The target is a DUF4189 domain-containing protein from Hymenobacter.

Target sequence: MKAFLFLAAFILFPLAKSNAQTAAYLCSQTGAYGYCYGNSNVNGCAYNMCVKYGGTSPYSVFSTSSKGYGALVVGTGSNGVRVIGASGGYSSGADAVNRAKNECISRGGQNIYVADTWNDQN

Starting minibinder: MKKKVIVRVTVEIYNKKTGQRQRMGAESEVEVDEDEEVEYEEYEEYEEEGGIVYRRRYRRYRRR

Modelled complex:
């Protein structure tokens, strides 16, 4: 019986090793968002950036452990609330932008614009 | 009536020794009265010390 507990613990170790390379957070209540790439805690970084610039209750919109091109696209939802789409880990900037646009549109974003692009080679 | 203005900041840190690059960005919307005069303000801070390059860029809209 105790062997099953050890096996379960073994399985959990690989899952806990995931390190995000890029993250983006949005506060729907205020329209603030934050994003970070390349540091040791991108989720905490993106959350804190969102809070620092007016986020009261940020939630994760995007996270990836992949290096490469990424983009952040901003739009306005049907109720006037800001939405964002983000991408990362692409081999080209154009593909990263297209994915971020599609993500923003799928969340209801209209009047979209590209807020940032980057190439994470860390 | 109200209008929206955007506040944006981007911080980039580049370690010349390791090649590591970090970026932190944020943006928010601020509502102001439609008839309020708002000045666009943009400035950049750049600093380098010990092989670490720090670049911060601000874009703010300010009331007159």
């Amino acid at each position: 019986m105790k062997a099953f507990l050890f096996l379960a613990a073994f399985i959990l170790f690989p899952l806990a090793k995931s390190n995000a390379q890029t993250a983006a957070y949005l506060c729907s209540q205020t329209g603030a968002y934050g994003y970070c790439y390349g540091n040791s805690n991108v989720n905490g970084c993106a959350y804190n950036m969102c809070v620092k610039y007016g986020g009261t209750s940020p939630y994760s919109v995007f996270s990836t452990s992949s290096k490469g091109y990424g983009a952040l696209v901003v739009g306005t939802g049907s109720n006037g609330v800001r939405v964002i789409g983000a991408s990362g880990g692409y081999s080209s900037g154009a593909d990263a932008v297209n994915r971020a646009k599609n993500e923003c549109i799928s969340r209801g974003g209209q009047n979209i614009y590209v807020a940032d692009t980057w190439n994470d080679q860390n | 009536m109200k209008k929206k203005v955007i506040v944006r900041v981007t911080v980039e840190i580049y370690n010349k020794k390791t090649g590591q690059r970090q970026r932190m960005g944020a943006e928010s919307e601020v509502e102001v009265d439609e008839d309020e005069e708002v000045e666009y303000e943009e400035y950049e801070e750049y600093e380098e010390e010990g092989g670490i390059v720090y670049r911060r860029r601000y874009r703010r809209y300010r009331r007159r």

Every structure and binding effect we discuss comes from computation, with nothing measured.

## Mutant 1: Gln22→His

Gln22→His, compared with the starting design, is predicted to reduce affinity sharply. Gln22, on the binder's second strand, rests against the target's loop residues Gly38 and Asn39. With histidine, the binder cannot be placed reliably, so we can only infer that a ring suits this spot less than a flexible amide.

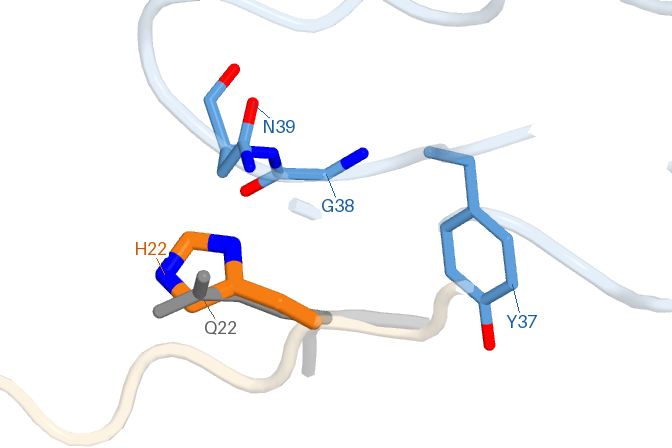
Gln22→His near target Tyr37, Gly38 and Asn39, with the old side chain gray, the new one orange and target residues blue. Each close-up shows one of several predicted models, with close polar atoms joined by dashes; the discussion ignores those that don't recur across predictions.

## Mutant 2: Glu27→Lys

Computed against the parent sequence, our best design so far, Glu27→Lys is strongly negative for binding. Glu27, also on the second strand, hydrogen-bonds to target Tyr33 and Tyr113 and forms a salt bridge with Arg82. The mutant has no dependable docked structure, but lysine would plausibly repel that arginine.

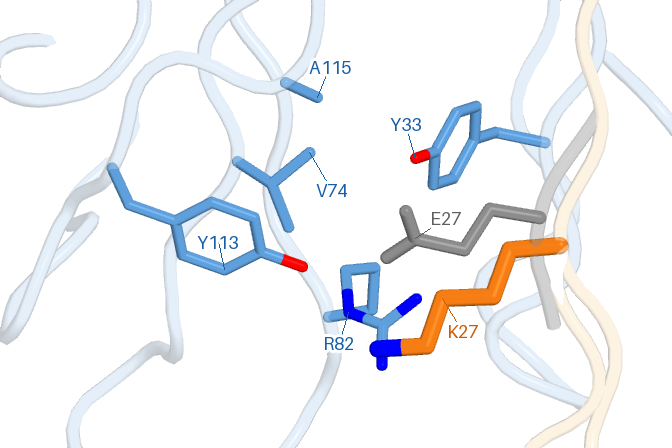
Glu27→Lys near target Tyr33, Arg82 and Tyr113.

## Mutant 3: Gln22→Phe

From what the model says, Gln22→Phe likely diminishes binding. Again the binder's placement becomes uncertain. A nonpolar ring appears to be no substitute for glutamine against the target's Gly38 and Asn39 either.

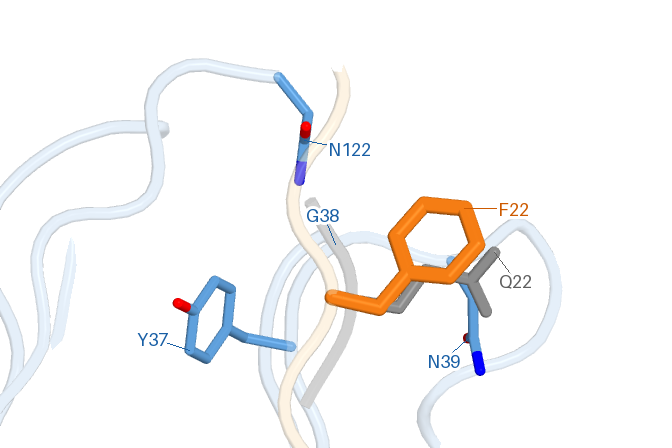
Gln22→Phe near target Gly38, Asn39 and Asn122.

## Mutant 4: Gly51→Asp

Gly51→Asp likely makes a tighter binder than the parent sequence, and we carry it forward. Neither residue keeps in touch with the target from this binder loop, so contacts don't explain the gain. Aspartate might restrain the loop, but that is conjecture.

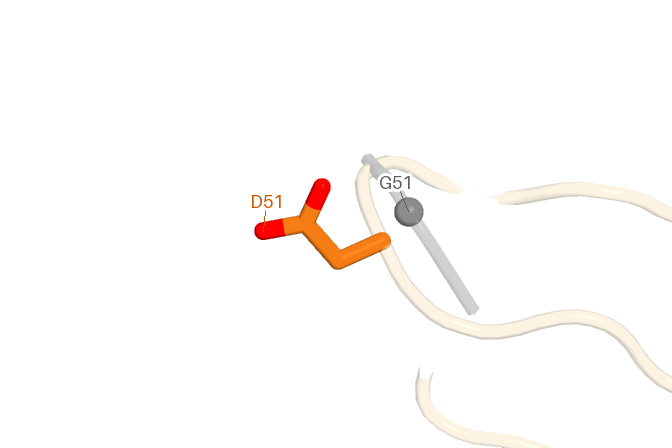
Gly51→Asp, with no target residue close enough to draw.

## Mutant 5: Met24→Phe

Introducing Met24→Phe greatly decreases predicted affinity. From the second strand, both side chains lie against target Cys36 and the helix residues Cys45 and Met49. Binder Arg21 even gains a backbone hydrogen bond to target Asn122. The contacts leave the loss unexplained, though a rigid ring may fit less comfortably than pliable methionine.

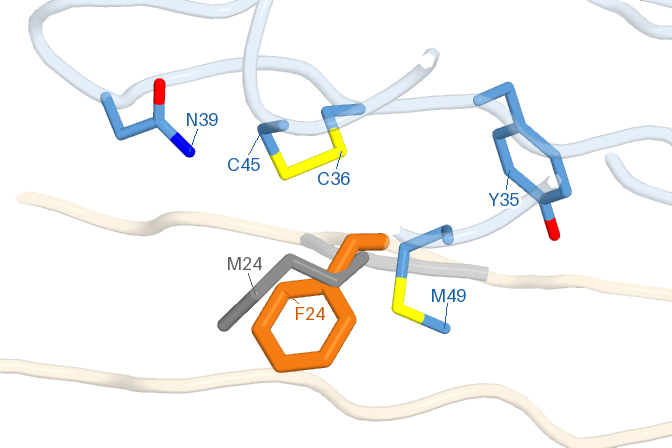
Met24→Phe near target Cys36, Cys45 and Met49.

## Mutant 6: Glu29→Asp

Against the target, the Glu29→Asp mutant is predicted to perform on par with the parent sequence. This second-strand position stops leaning on target Arg82 but keeps its salt bridge, while binder Gln20 and Arg21 pick up contacts with target Asn122. Either acid seems adequate in this background, and Glu29 stays.

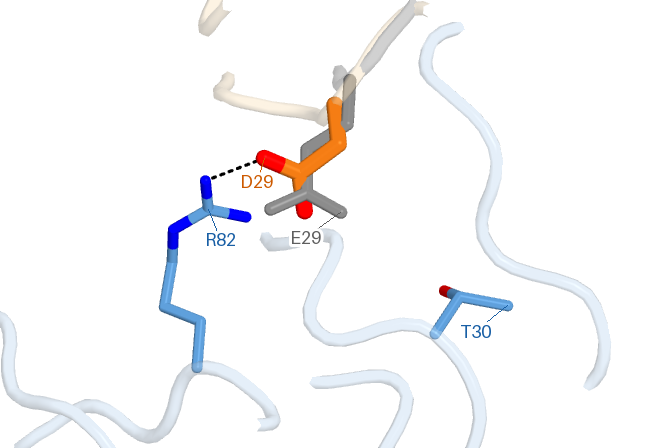
Glu29→Asp near target Thr30 and Arg82, with the old binder laid onto the new pose.

## Mutant 7: Arg21→Tyr/Arg23→Asn/Glu27→Leu/Ser28→Ala

This combination is predicted to leave affinity far below that of the parent sequence. Beforehand, binder Arg21 only grazes the target, but Arg23 forms a salt bridge with target Asp116, Glu27 another with target Arg82, and Ser28 a hydrogen bond to the backbone of target Tyr53. The mutant cannot be docked with confidence. Removing those polar side chains is a plausible cause, though we can't single one out.

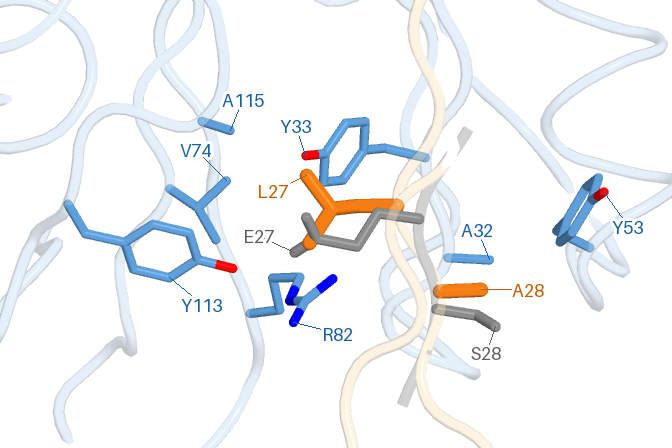
Glu27→Leu/Ser28→Ala near target Tyr33, Tyr53 and Arg82, with the mutant laid onto the earlier design's pose.

## Mutant 8: Gln22→Trp

For Gln22→Trp versus the parent sequence, the computed outcome is strongly negative. Glutamine's fit against target Gly38 and Asn39 gives way to an uncertain complex. Taken with histidine and phenylalanine, this suggests the target loop accommodates rings poorly.

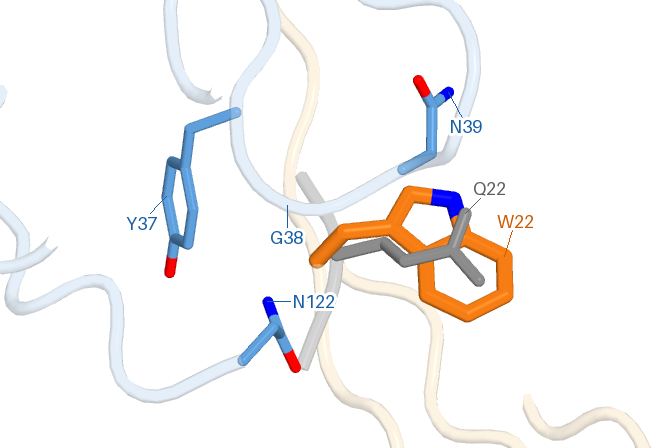
Gln22→Trp near target Tyr37, Gly38 and Asn39.

## Mutant 9: Arg8→Trp/Glu29→Asp/Val30→Glu/Glu37→Asp

According to the model, these mutations together likely enhance binding, and all four enter the parent sequence. On the binder's first strand, Arg8 merely brushes target Ala115, whereas tryptophan hydrogen-bonds to target Tyr35 and lies against Asp116. Its indole offers both a broad face and a hydrogen-bond donor. Binder Asp29 keeps the salt bridge to target Arg82, while positions 30 and 37 make no lasting contact.

Elsewhere, binder Arg59 gains a hydrogen bond to target Ala115, Glu27 loses its backbone pairing with target Tyr33, and Ser28 loses some of its contacts. Tryptophan is a tempting explanation, but this mutant doesn't isolate it.

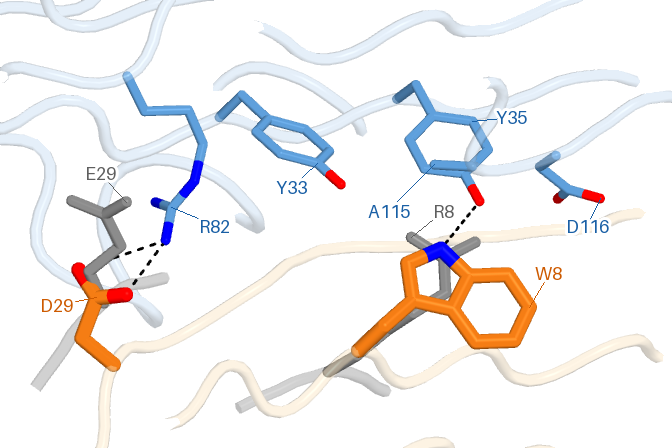
Arg8→Trp/Glu29→Asp near target Tyr35, Arg82 and Asp116.

## Mutant 10: Asp29→Glu

Asp29→Glu likely makes a much looser binder than the parent sequence. The salt bridge to target Arg82 survives, but binder Glu27 no longer nestles against that arginine. Remember that the two acids looked equivalent earlier. The preference for the shorter one apparently depends on the mutations that arrived with it.

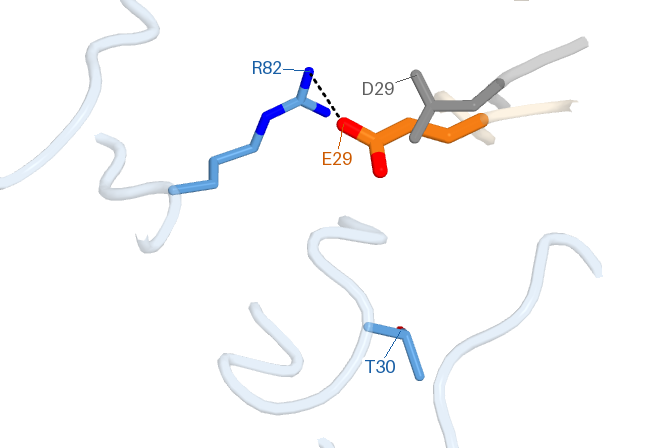
Asp29→Glu near target Thr30 and Arg82.

## Mutant 11: Glu27→Val

Putting Glu27→Val into the binder sharply decreases its computed affinity. Valine still touches target Tyr33 and Arg82, but the salt bridge and the hydrogen bonds to Tyr33 and Tyr113 disappear. Filling the space seems insufficient without the carboxylate.

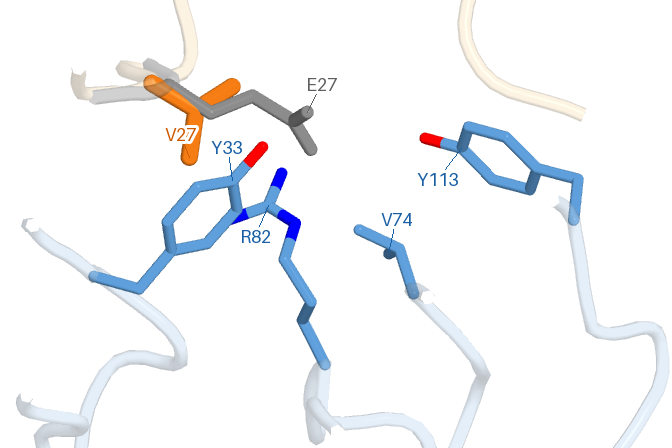
Glu27→Val near target Tyr33, Arg82 and Tyr113.

## Mutant 12: Glu12→Asp

The Glu12→Asp mutant is predicted to perform better than the parent sequence, so we keep it. On the first strand, Glu12 skims target Tyr37, and the shorter aspartate makes no persistent contact. Binder Glu27 regains its backbone bond to target Tyr33, while Arg59 loses its bond to target Ala115. The benefit may be indirect, through better strand pairing.

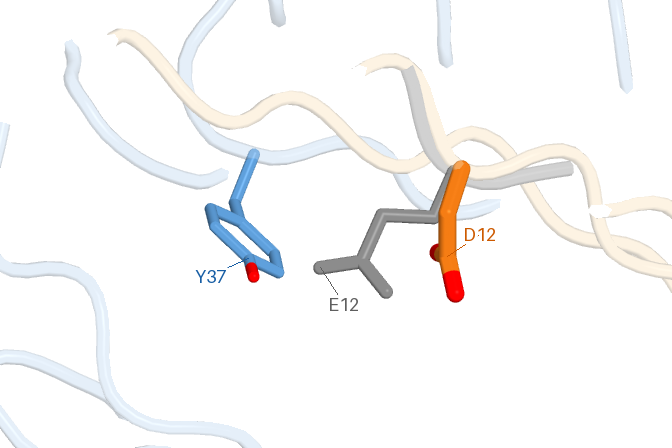
Glu12→Asp near target Tyr37.

## Mutant 13: Arg23→Lys/Ala26→Arg/Arg57→Leu/Arg63→Lys

Compared with the parent sequence, this set is expected to reduce affinity greatly. Lysine at 23 preserves the salt bridge to target Asp116 but loses arginine's hydrogen bond to the Thr117 backbone. Arginine at 26 brings bulk and charge against the target's largely nonpolar Met49 and Tyr53, and binder Val9 loses contact with that tyrosine. Binder positions 57 and 63 remain peripheral. Crowding at 26 is plausible, but we can't separate the effects.

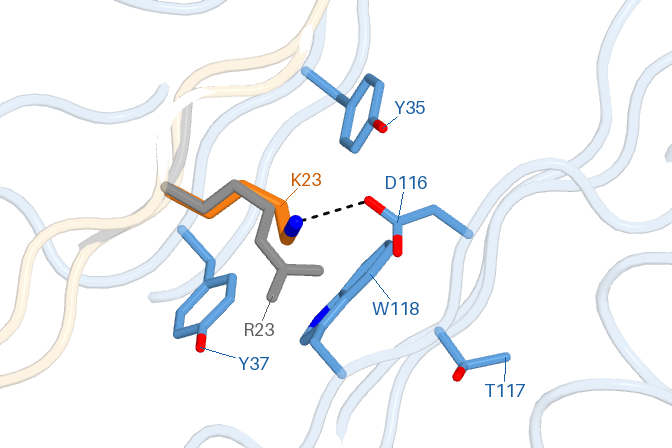
Arg23→Lys near target Tyr37, Asp116 and Thr117.

## Mutant 14: Asn15→Asp

Computed against the parent sequence, Asn15→Asp is flat for binding. Neither residue engages the target steadily from this first-strand position. Binder Arg59 recovers its bond to the backbone of target Ala115 without evident benefit, and Asn15 stays.

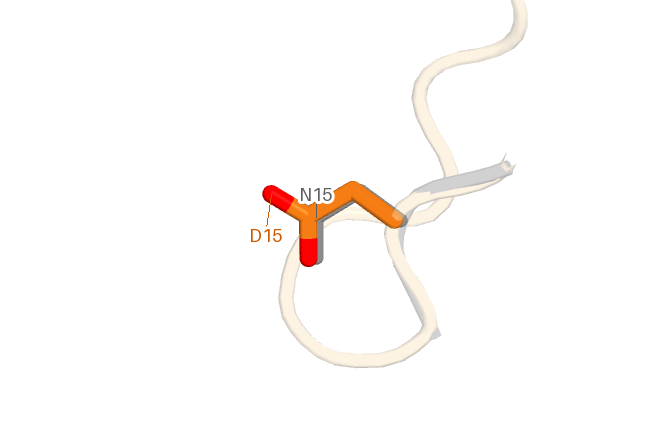
Asn15→Asp, with no target residue near enough to show.

## Mutant 15: Val5→Ala

From what the model says, Val5→Ala likely has little effect on binding, and it isn't kept. This first-strand site has no stable target contact either way. Binder Arg59 and Arg63 gain hydrogen bonds to the target backbone at Ala115 and Gly80, so extra contacts needn't mean a better design.

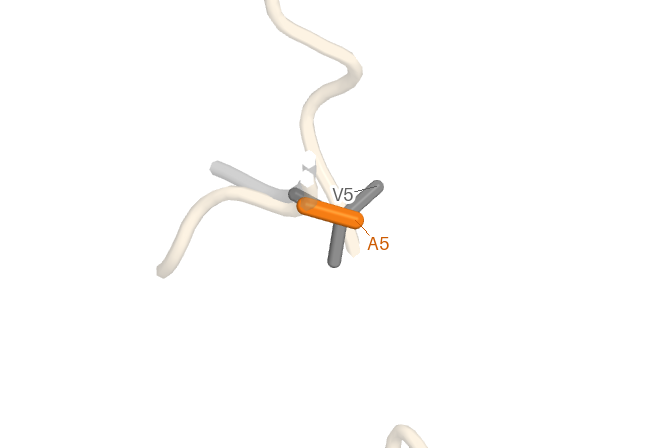
Val5→Ala, with no target residue within drawing range.

## Mutant 16: Arg21→His/Gln22→Glu/Ala26→Val/Glu27→Ile

Together, these mutations likely make a far looser binder than the parent sequence. Binder His21 adds contacts with target Tyr37, and Glu22 and Val26 keep their predecessors' neighbors. Ile27 retains backbone pairing and touches target Leu72 and Arg82, but lacks glutamate's salt bridge and side-chain hydrogen bonds. Binder Arg23 and Ser28 also lose contacts, while Trp8 and Tyr61 gain some. The loss fits our other results at position 27, although all four mutations could contribute.

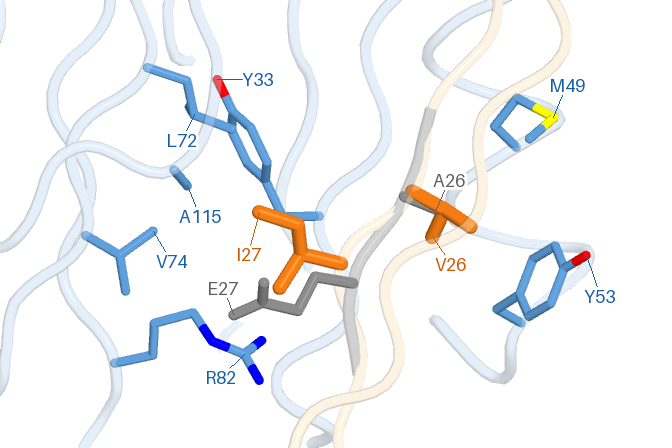
Ala26→Val/Glu27→Ile near target Tyr33, Met49, Tyr53 and Arg82.

## What this target wants

Our best design is mutant 12, carrying Arg8→Trp/Glu12→Asp/Glu29→Asp/Val30→Glu/Glu37→Asp/Gly51→Asp. It is predicted to bind far better than the start, with a confidently modelled interface.

Final sequence: MKKKVIVWVTVDIYNKKTGQRQRMGAESDEEVDEDEDVEYEEYEEYEEEGDIVYRRRYRRYRRR

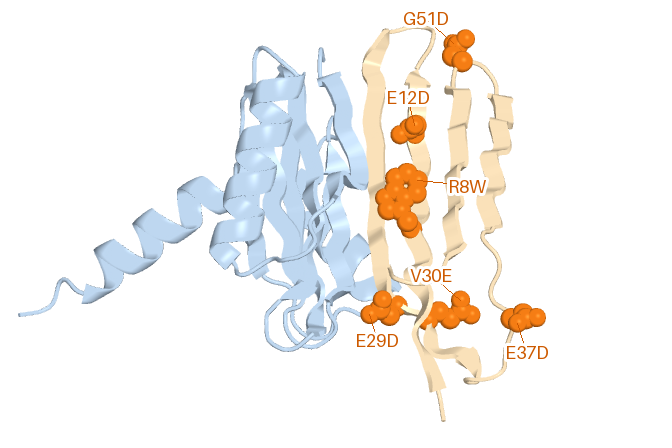
The final complex, with the target pale blue, the binder pale orange and side chains that differ from the start as orange spheres.

So what should we take away? The predictions favor a binder strand whose residues 23, 25 and 27 pair with the target backbone at Tyr37, Tyr35 and Tyr33. Along it they favor complementary charges: Arg23 facing target Asp116, and Glu27 and Asp29 facing target Arg82, with the preferred acid at 29 depending on context.

They also favor Gln22 against the target loop, and flexible Met24 and small Ala26 against the target helix. Binder Trp8 extends the interface, though its support, like that for Arg23 and Ala26, comes only from combined mutations. Aspartates at binder positions 12 and 51 help without steady target contact.

The predictions argue against rings at binder position 22, phenylalanine at 24 and giving up the glutamate at 27.